# Fitting a nanobody to a NinB family protein

The surface this nanobody covers on its target, a NinB family protein from Alcaligenaceae, is mostly helical. Its main helix runs from charged residues to hydrophobic ones, with neighbouring helices and a C-terminal loop completing the site.

Target sequence: MQRYPLNHRTRQRAHRDIDAAPDGHLFMPPAEPTASDATKRKMWAMLGDIARQKLWPVNGTPRRLKDKQWKDIFTAALSQESLTAEGLYGGEVLLGEHTSGMSQRKMGDLIELMYAWGANNGVVWSEKIDVPEWVR

Starting nanobody: QVKLQESGGGLVQPGESLTLSCAVSVRLSEFNSVGWYRQAPGKQREMVASIISEIFTIYLDSVKGRFTVSRDNTKNTVKLQMNSLKPEDTAIYYCNARKTEGGRRERYWGQGTQVTVSS

The predicted pose of the binder on its target:
């Protein structure tokens, strides 16, 4: 099996190879890159900012949640899918998503969701002040 | 090179509608979010509407139910339908696109389009 990097010089070759391949061959689409350590640190810093500044209703009572619990809330919202399990003695337990293998794209989406939610909820971010948005 | 160009602003009376459009020079799928911000005189720029992950929409509370953001991936355009306009909606409206890569937030802005709702 010959492999070659996909770039602007090989893209036409890749099209020809696909067109020539007989039916029944496997196609392996490229894997999405995983989130960088810098992106993961940014995500956790933002979750920490939320955890320090906001309460969340738990069984109708506002409670302070930890950054990992806020992660579960935001990942569930982003997927638009609520994954719950029955508790050991009844009730429901929210099953959040792990972020250790999360793609760079998905973690970027999560970060933008936190920015947008924080803007509506008065969160002050600890990250460095960016240049004015209109300048870029 | 990413370019954003807004159109559709203007002067309207309260209760009227406007549609803003933003032409984007690259595929919208390159961004984590696209949307609209506004800045009224003497105020900070604020998010009006954002589309995150292509389908998840967030609105400023004061525009919910009146404004609708949408995107057309074929035409590379982002639109803001603004209904039931109020004098408080008077502002310069900016198209915005964002992506986060390597812990950095890359942001792209249009030049802005004026919306004026006269009393």
């Amino acid at each position: 099996m010959q492999r070659y990097p996909l770039n602007h010089r090989t893209r036409q070759r890749a099209h020809r190879d696909i067109d020539a391949a007989p039916d029944g061959h496997l196609f392996m689409p490229p894997a999405e890159p995983t989130a960088s350590d810098a992106t993961k640190r940014k995500m956790w810093a933002m979750l920490g900012d939320i955890a320090r500044q906001k309460l969340w209703p738990v069984n109708g009572t506002p409670r302070r949640l930890k950054d990992k619990q806020w992660k579960d809330i935001f990942t569930a919202a982003l997927s638009q899918e609520s994954l719950t399990a029955e508790g050991l003695y009844g009730g429901e337990v929210l099953l959040g998503e792990h972020t250790s293998g999360m793609s760079q794209r998905k973690m970027g989406d999560l970060i933008e969701l936190m920015y947008a939610w924080g803007a509506n909820n008065g969160v002050v971010w600890s990250e460095k002040i960016d240049v004015p948005e209109w300048v870029r | 090179q990413v370019k954003l160009q807004e159109s559709g602003g203007g002067l309207v009376q309260p209760g009227e509608s406007l549609t803003l459009s933003c032409a984007v020079s690259v595929r919208l799928s390159e961004f984590n979010s696209v949307g609209w911000y506004r800045q009224a005189p003497g105020k900070q720029r604020e998010m009006v509407a954002s589309i995150i992950s292509e389908i998840f929409t967030i609105y400023l509370d004061s525009v919910k139910g009146r404004f609708t953001v949408s995107r057309d991936n074929t035409k590379n355009t982002v639109k803001l339908q603004m209904n039931s306009l109020k004098p408080e909606d008077t502002a310069i409206y900016y198209c915005n696109a964002r992506k986060t890569e390597g812990g950095r937030r890359e942001r792209y802005w249009g030049q802005g389009t004026q919306v004026t709702v006269s009393s």

Every structure and binding outcome here is computed, not measured. Residues are numbered sequentially along each chain, without an antibody numbering scheme. Each candidate is compared with the template, the best design so far.

## Ser29Asp and Asn32Asp

Could these CDR1 substitutions weaken the interaction?

Result: Yes, they are predicted to weaken it greatly. In the template, binder Ser29 hydrogen-bonds through its backbone to target Arg105. Binder Asn32 bonds to the target's Asp109 and Arg105 backbone while resting against Gly108 and Glu112. The candidate has no reliable pose. Repulsion between Asp32 and the target's acids is plausible, but neither substitution is tested alone.

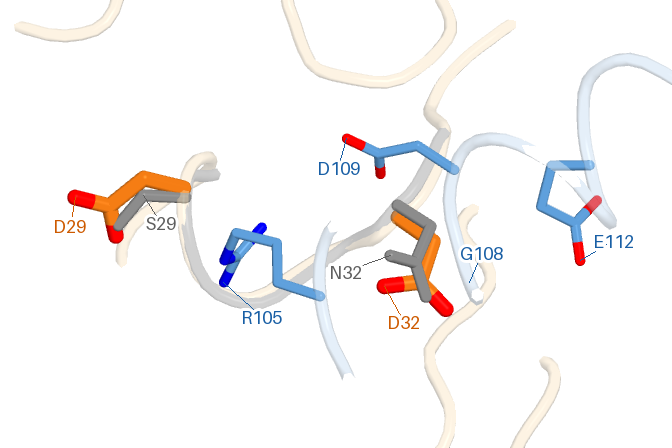
Ser29Asp and Asn32Asp overlaid on the template pose, with old side chains gray, new ones orange, and target Arg105, Asp109 and Glu112 blue. Dashes in these pictures mark polar contacts in a single prediction; the discussion ignores those that don't recur across predictions.

## Ile58Leu

How does Ile58Leu in CDR2 affect the interaction?

Result: It loosens the modelled interaction. Binder Ile58 lies against target Leu113 and Ala116, and with leucine the binder cannot be placed confidently. Both side chains are hydrophobic and equal in size, so the position of the branch may matter.

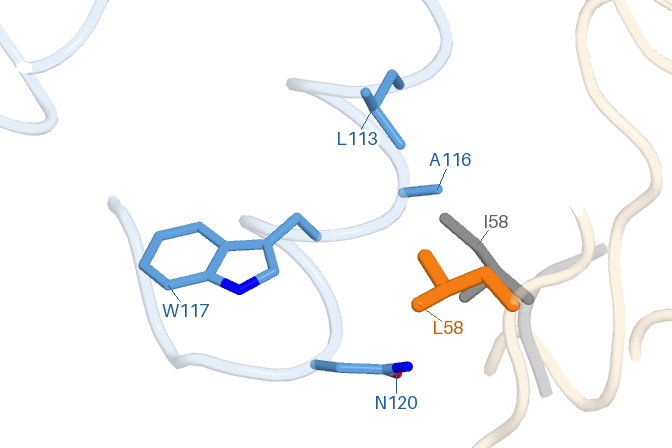
Ile58Leu beside target Leu113, Ala116, Trp117 and Asn120.

## Ile52Lys

What does Ile52Lys in CDR2 do to binding?

Result: It sharply weakens predicted binding. Binder Ile52 contacts target Asp109, Glu112 and Leu113. Lysine might seem suited to those acids, yet no dependable pose emerges. Burying its charge may cost more than pairing it returns.

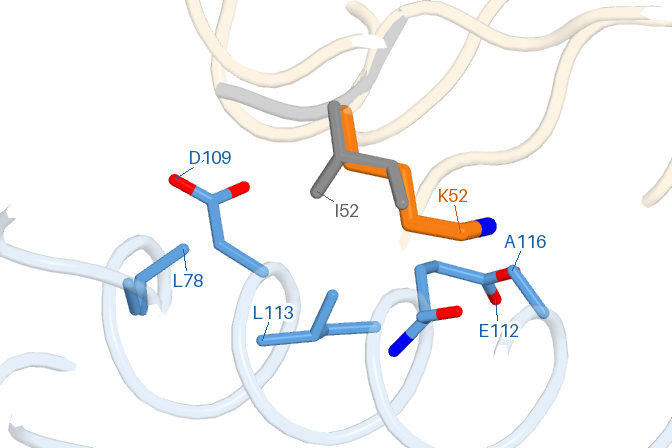
Ile52Lys overlaid on the template pose near target Asp109, Glu112 and Leu113.

## Ser33Thr

True or false: Ser33Thr in CDR1 makes a weaker binder?

Result: True, it is predicted to be far weaker. Binder Ser33 sits against target Glu112, and threonine leaves the pose uncertain. There may be no room for the extra methyl group.

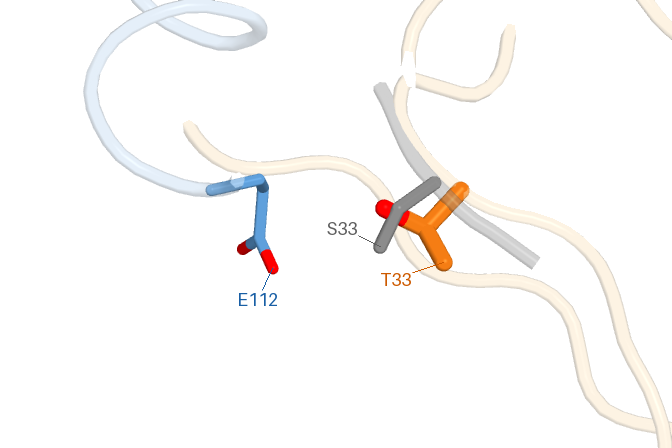
Ser33Thr beside target Glu112.

## Asn32Leu and Thr100Leu

Does this pair favour or disfavour binding?

Result: It strongly disfavours computed binding. Binder Asn32 bonds to target Arg105 and Asp109, while Thr100 in CDR3 bonds to target Glu112 and, through its backbone, Gln104. Leucine side chains cannot form hydrogen bonds, which may explain why no convincing pose appears, although the two effects cannot be separated.

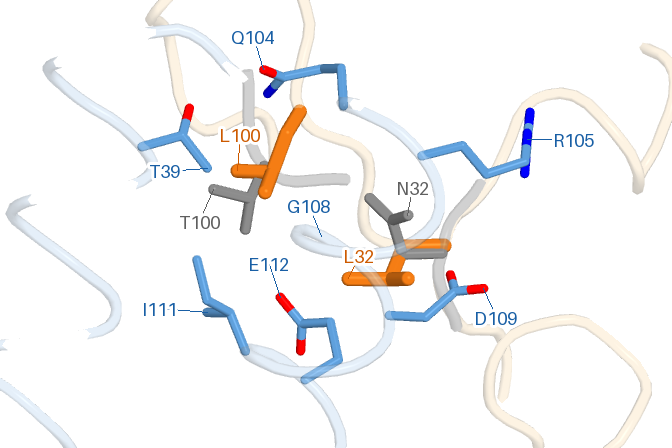
Asn32Leu and Thr100Leu overlaid on the template pose near target Gln104, Arg105, Asp109 and Glu112.

## Phe31Tyr and Arg98Tyr

Could these tyrosines in CDR1 and CDR3 weaken the interaction?

Result: Unlikely; it is expected to stay similar, and the template stands. Binder Tyr31 keeps the backbone bond to target Arg105. Tyr98 still touches target Glu112 but lacks arginine's salt bridge to Glu133.

The pose shifts, and the binder's own Arg105 leaves target Glu112 and Tyr115 for the like-charged Lys42. Binder Gly103 loses its backbone bond to target Thr39, while binder Asp61 gains one to target Asn120, perhaps offsetting some losses.

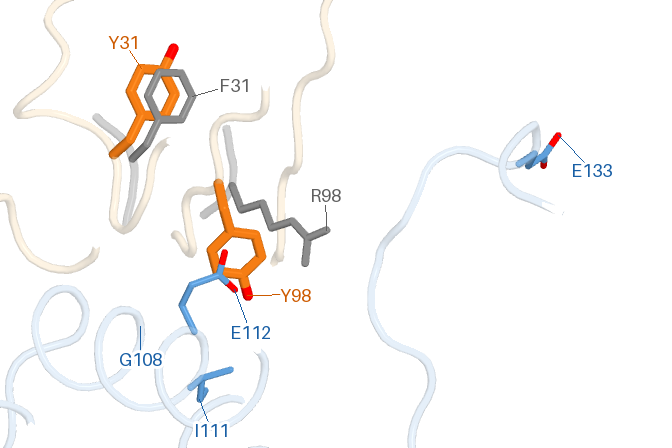
Phe31Tyr and Arg98Tyr with target Ile111, Glu112 and Glu133.

## Ser53Leu and Arg105Tyr

How do these binder substitutions affect the interaction?

Result: They loosen the predicted interaction severely. Ser53 in CDR2 hydrogen-bonds to target Asp109, and Arg105 in CDR3 pairs with target Glu112 while leaning on Tyr115. The candidate has no trustworthy pose. Losing the serine hydroxyl is one possible cause, but the tyrosine could also contribute.

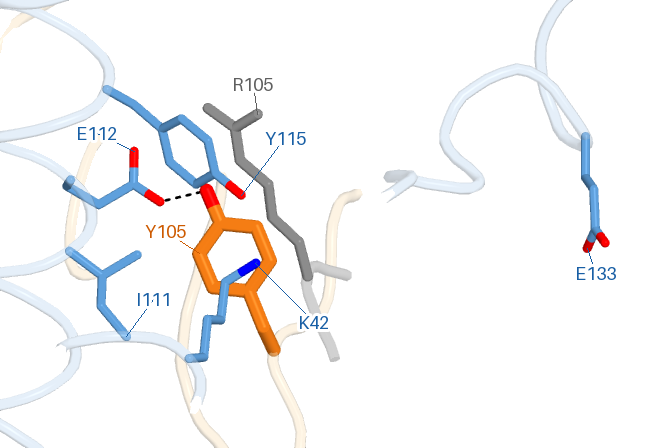
Binder Arg105Tyr near target Lys42, Glu112 and Tyr115.

## Tyr59Trp and Arg105Lys

What does this pair do to binding?

Result: It greatly weakens modelled binding. Tyr59 in CDR2 bonds through its backbone to target Asn120, and binder Arg105 forms a salt bridge with target Glu112. Tryptophan and lysine could in principle preserve both, yet the pose is unresolved. The contacts do not explain this loss.

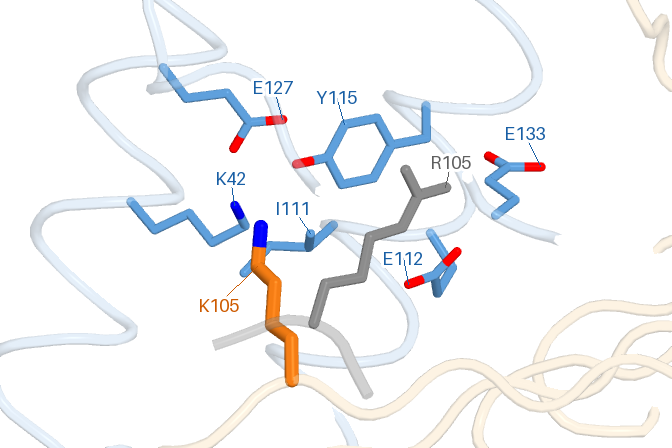
Binder Arg105Lys overlaid on the template pose near target Lys42, Glu112 and Tyr115.

## Gly102His

True or false: Gly102His in CDR3 makes a weaker binder?

Result: False; predicted binding barely shifts. Binder Gly102 only grazes target Ser36, Ala38, Thr39 and Gln104. His102 makes a backbone bond to Thr39, and binder Ile55 meets target Gln80. These additions bring no clear benefit, so the template stays.

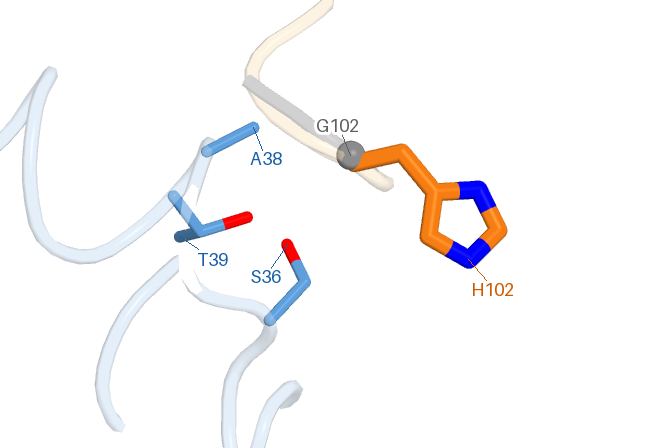
Gly102His beside target Ser36, Ala38 and Thr39.

## Gly102Ser and Arg105Ser

Do these serines in CDR3 favour or disfavour binding?

Result: They favour predicted binding, and this candidate becomes the template. Binder Ser102 only brushes target Gln104, while Ser105 gives up arginine's contacts with target Glu112 and Tyr115.

The pose shifts. Binder Tyr37 now bonds to target Glu112 and touches Trp134, and binder Ile55 reaches target Gln80, but CDR1 loses its hydrogen bonds to target Arg105. A smaller residue at binder position 105 may let the nanobody settle differently, though neither serine can take sole credit.

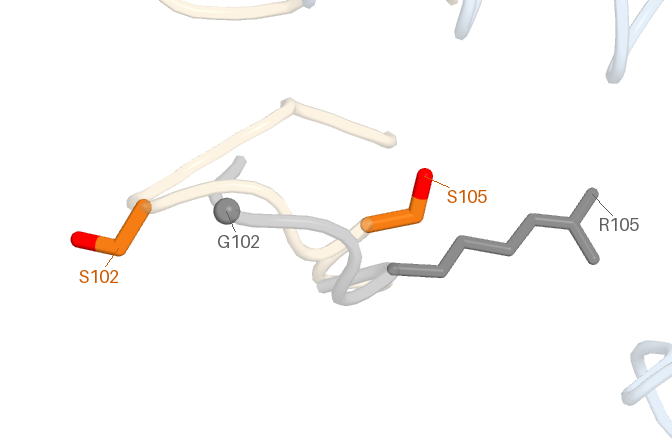
Gly102Ser and Arg105Ser, with the old binder overlaid on the new pose and no target residue close enough to draw.

## Glu101Pro and Glu106Tyr

Could these CDR3 substitutions weaken the interaction?

Result: Unlikely; they are predicted to strengthen it, and both join the template. Neither glutamate has a lasting target contact. Binder Pro101 now makes a backbone bond to target Gln104, and Tyr106 skims target Val131.

Another shift restores the CDR1 bonds to target Arg105, while binder Tyr37 loses its new contacts and Met47 leaves target Ala116. Proline may stiffen the loop, and shedding negative charge may help near an acidic surface, but neither effect is isolated.

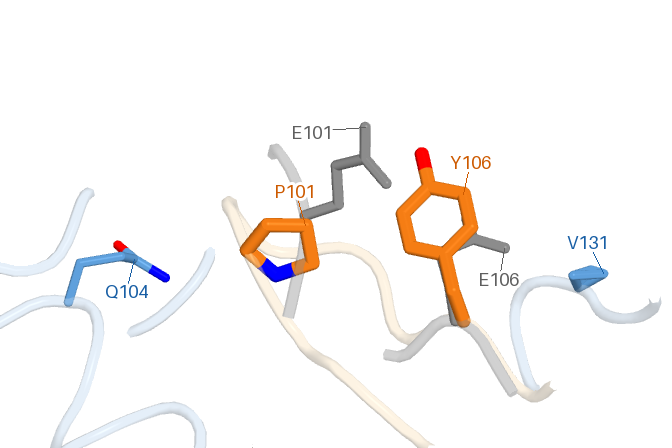
Glu101Pro and Glu106Tyr near target Gln104 and Val131, with the old binder overlaid on the new pose.

## Arg104Ser and Tyr106Asp

How does this CDR3 pair affect the interaction?

Result: It loosens the computed interaction drastically. In the template, binder Arg104 rests against target Asp130, with Tyr106 lightly touching target Val131. No credible pose remains. Together, the substitutions make the loop more negative, which may repel Asp130.

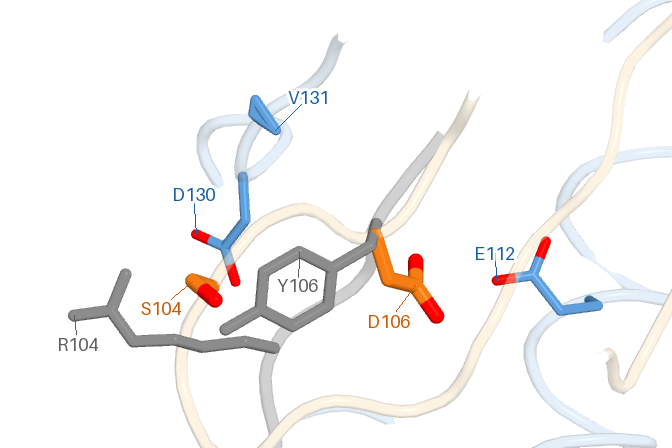
Arg104Ser and Tyr106Asp overlaid on the template pose near target Glu112, Asp130 and Val131.

## Asn32Asp and Ser102Arg

What do these substitutions do to binding?

Result: They greatly weaken predicted binding. Binder Ser102 has only glancing contacts, whereas Asn32 bonds to target Arg105 and Asp109. The candidate cannot be placed reliably. Every candidate replacing Asn32 fares badly, suggesting that its neutral amide matters, although each carries a second substitution.

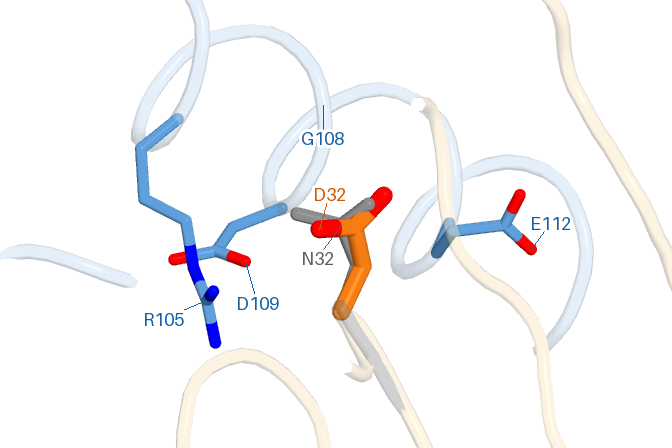
Asn32Asp overlaid on the template pose near target Arg105, Asp109 and Glu112.

## Ser105His and Arg107Trp

True or false: these CDR3 substitutions make a weaker binder?

Result: True, it is expected to be weaker. Where serine makes only light contact, binder His105 presses against target Lys42 and Ile111 and bonds to Glu112. Trp107 trades arginine's contact with target Ile129 for Val131, Val135 and a bond to the Asp130 backbone.

Packing also grows elsewhere, but binder Pro101 loses its bond to target Gln104, and binder Arg104 leaves Asp130. The bulky rings may displace the loop from more useful contacts.

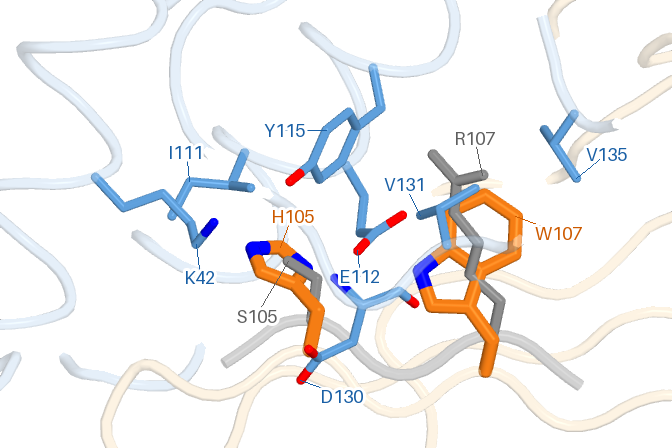
Ser105His and Arg107Trp among target Lys42, Ile111, Glu112, Asp130, Val131 and Val135.

## Arg107Gln

Does Arg107Gln in CDR3 favour or disfavour binding?

Result: It favours modelled binding and enters the template. Binder Arg107 lies against target Ile129, whereas glutamine merely grazes Val131 and Pro132. Meanwhile, binder Arg104 gains a salt bridge to target Asp130. A shorter, neutral neighbour may allow that pair to form.

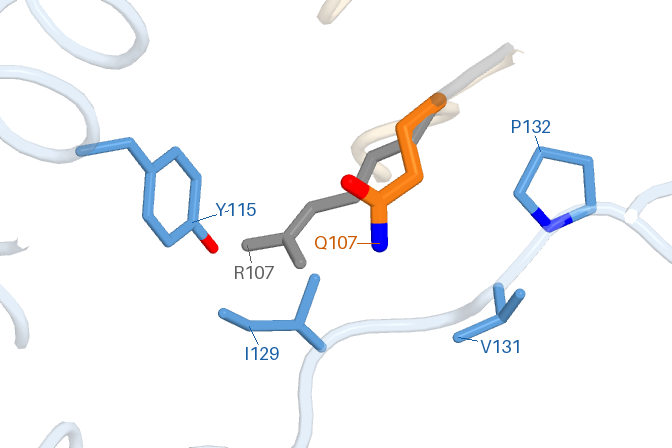
Arg107Gln near target Ile129, Val131 and Pro132.

## Glu30Asp

Could Glu30Asp in CDR1 weaken the interaction?

Result: Unlikely; predicted binding stays similar, and the template is unchanged. Binder Glu30 scarcely reaches target Arg105, and the shorter aspartate has no consistent contact, so there seems little to lose.

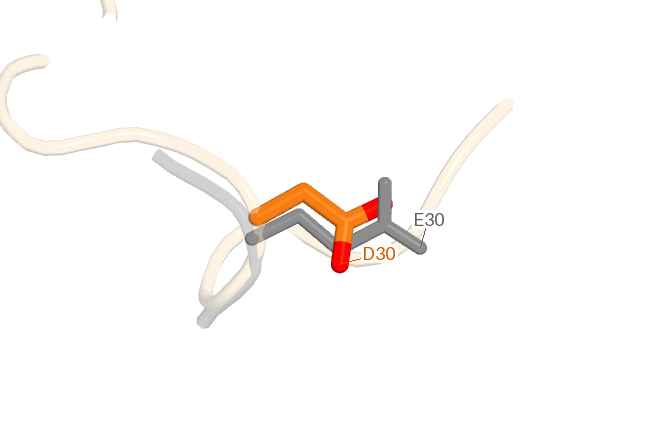
Glu30Asp, with no target residue close enough to draw.

## The best design

The best design carries Glu101Pro, Gly102Ser, Arg105Ser, Glu106Tyr and Arg107Gln, all in CDR3. It is predicted to bind far better than the starting nanobody, with moderate confidence in the modelled interface.

Final sequence: QVKLQESGGGLVQPGESLTLSCAVSVRLSEFNSVGWYRQAPGKQREMVASIISEIFTIYLDSVKGRFTVSRDNTKNTVKLQMNSLKPEDTAIYYCNARKTPSGRSYQYWGQGTQVTVSS

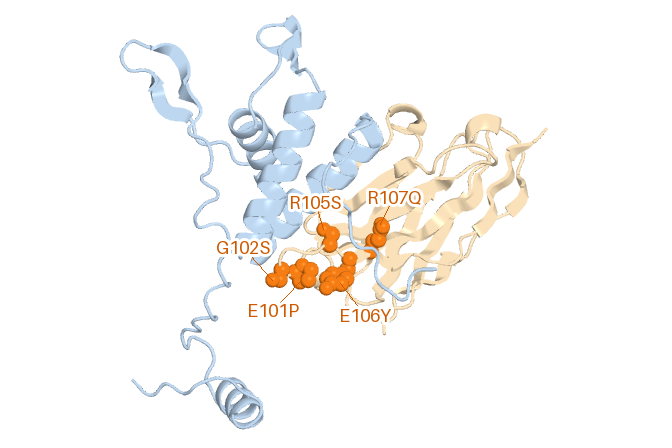
The final complex, with the target pale blue, the binder pale orange and the substituted side chains as orange spheres.

## What this target wants

Around target Asp109 and Glu112, the predictions favour compact, neutral hydrogen-bonding side chains at binder Asn32, Ser53 and Thr100, with a small Ser33 alongside. Binder Arg98 adds a salt bridge to Glu112, although tyrosine is tolerated there in an earlier paired candidate. Around target Leu113 and Trp117, hydrophobic packing comes from binder Ile52, Phe56 and Ile58.

Backbone bonds tie binder Ser29 and Phe31 to target Arg105, Pro101 to target Gln104, and Gly103 to target Thr39. In CDR3, the predictions also favour a positive Arg104 facing target Asp130 and modest, neutral side chains at binder positions 105 and 107.

They argue against acids at binder positions 32 and 106, leucines in place of the polar contacts, and bulky rings at 105 and 107 together, though that evidence comes from paired substitutions. Single substitutions warn against lysine at 52 and even subtle reshaping at 33 or 58. On this surface, extra contacts alone do not ensure better predicted binding.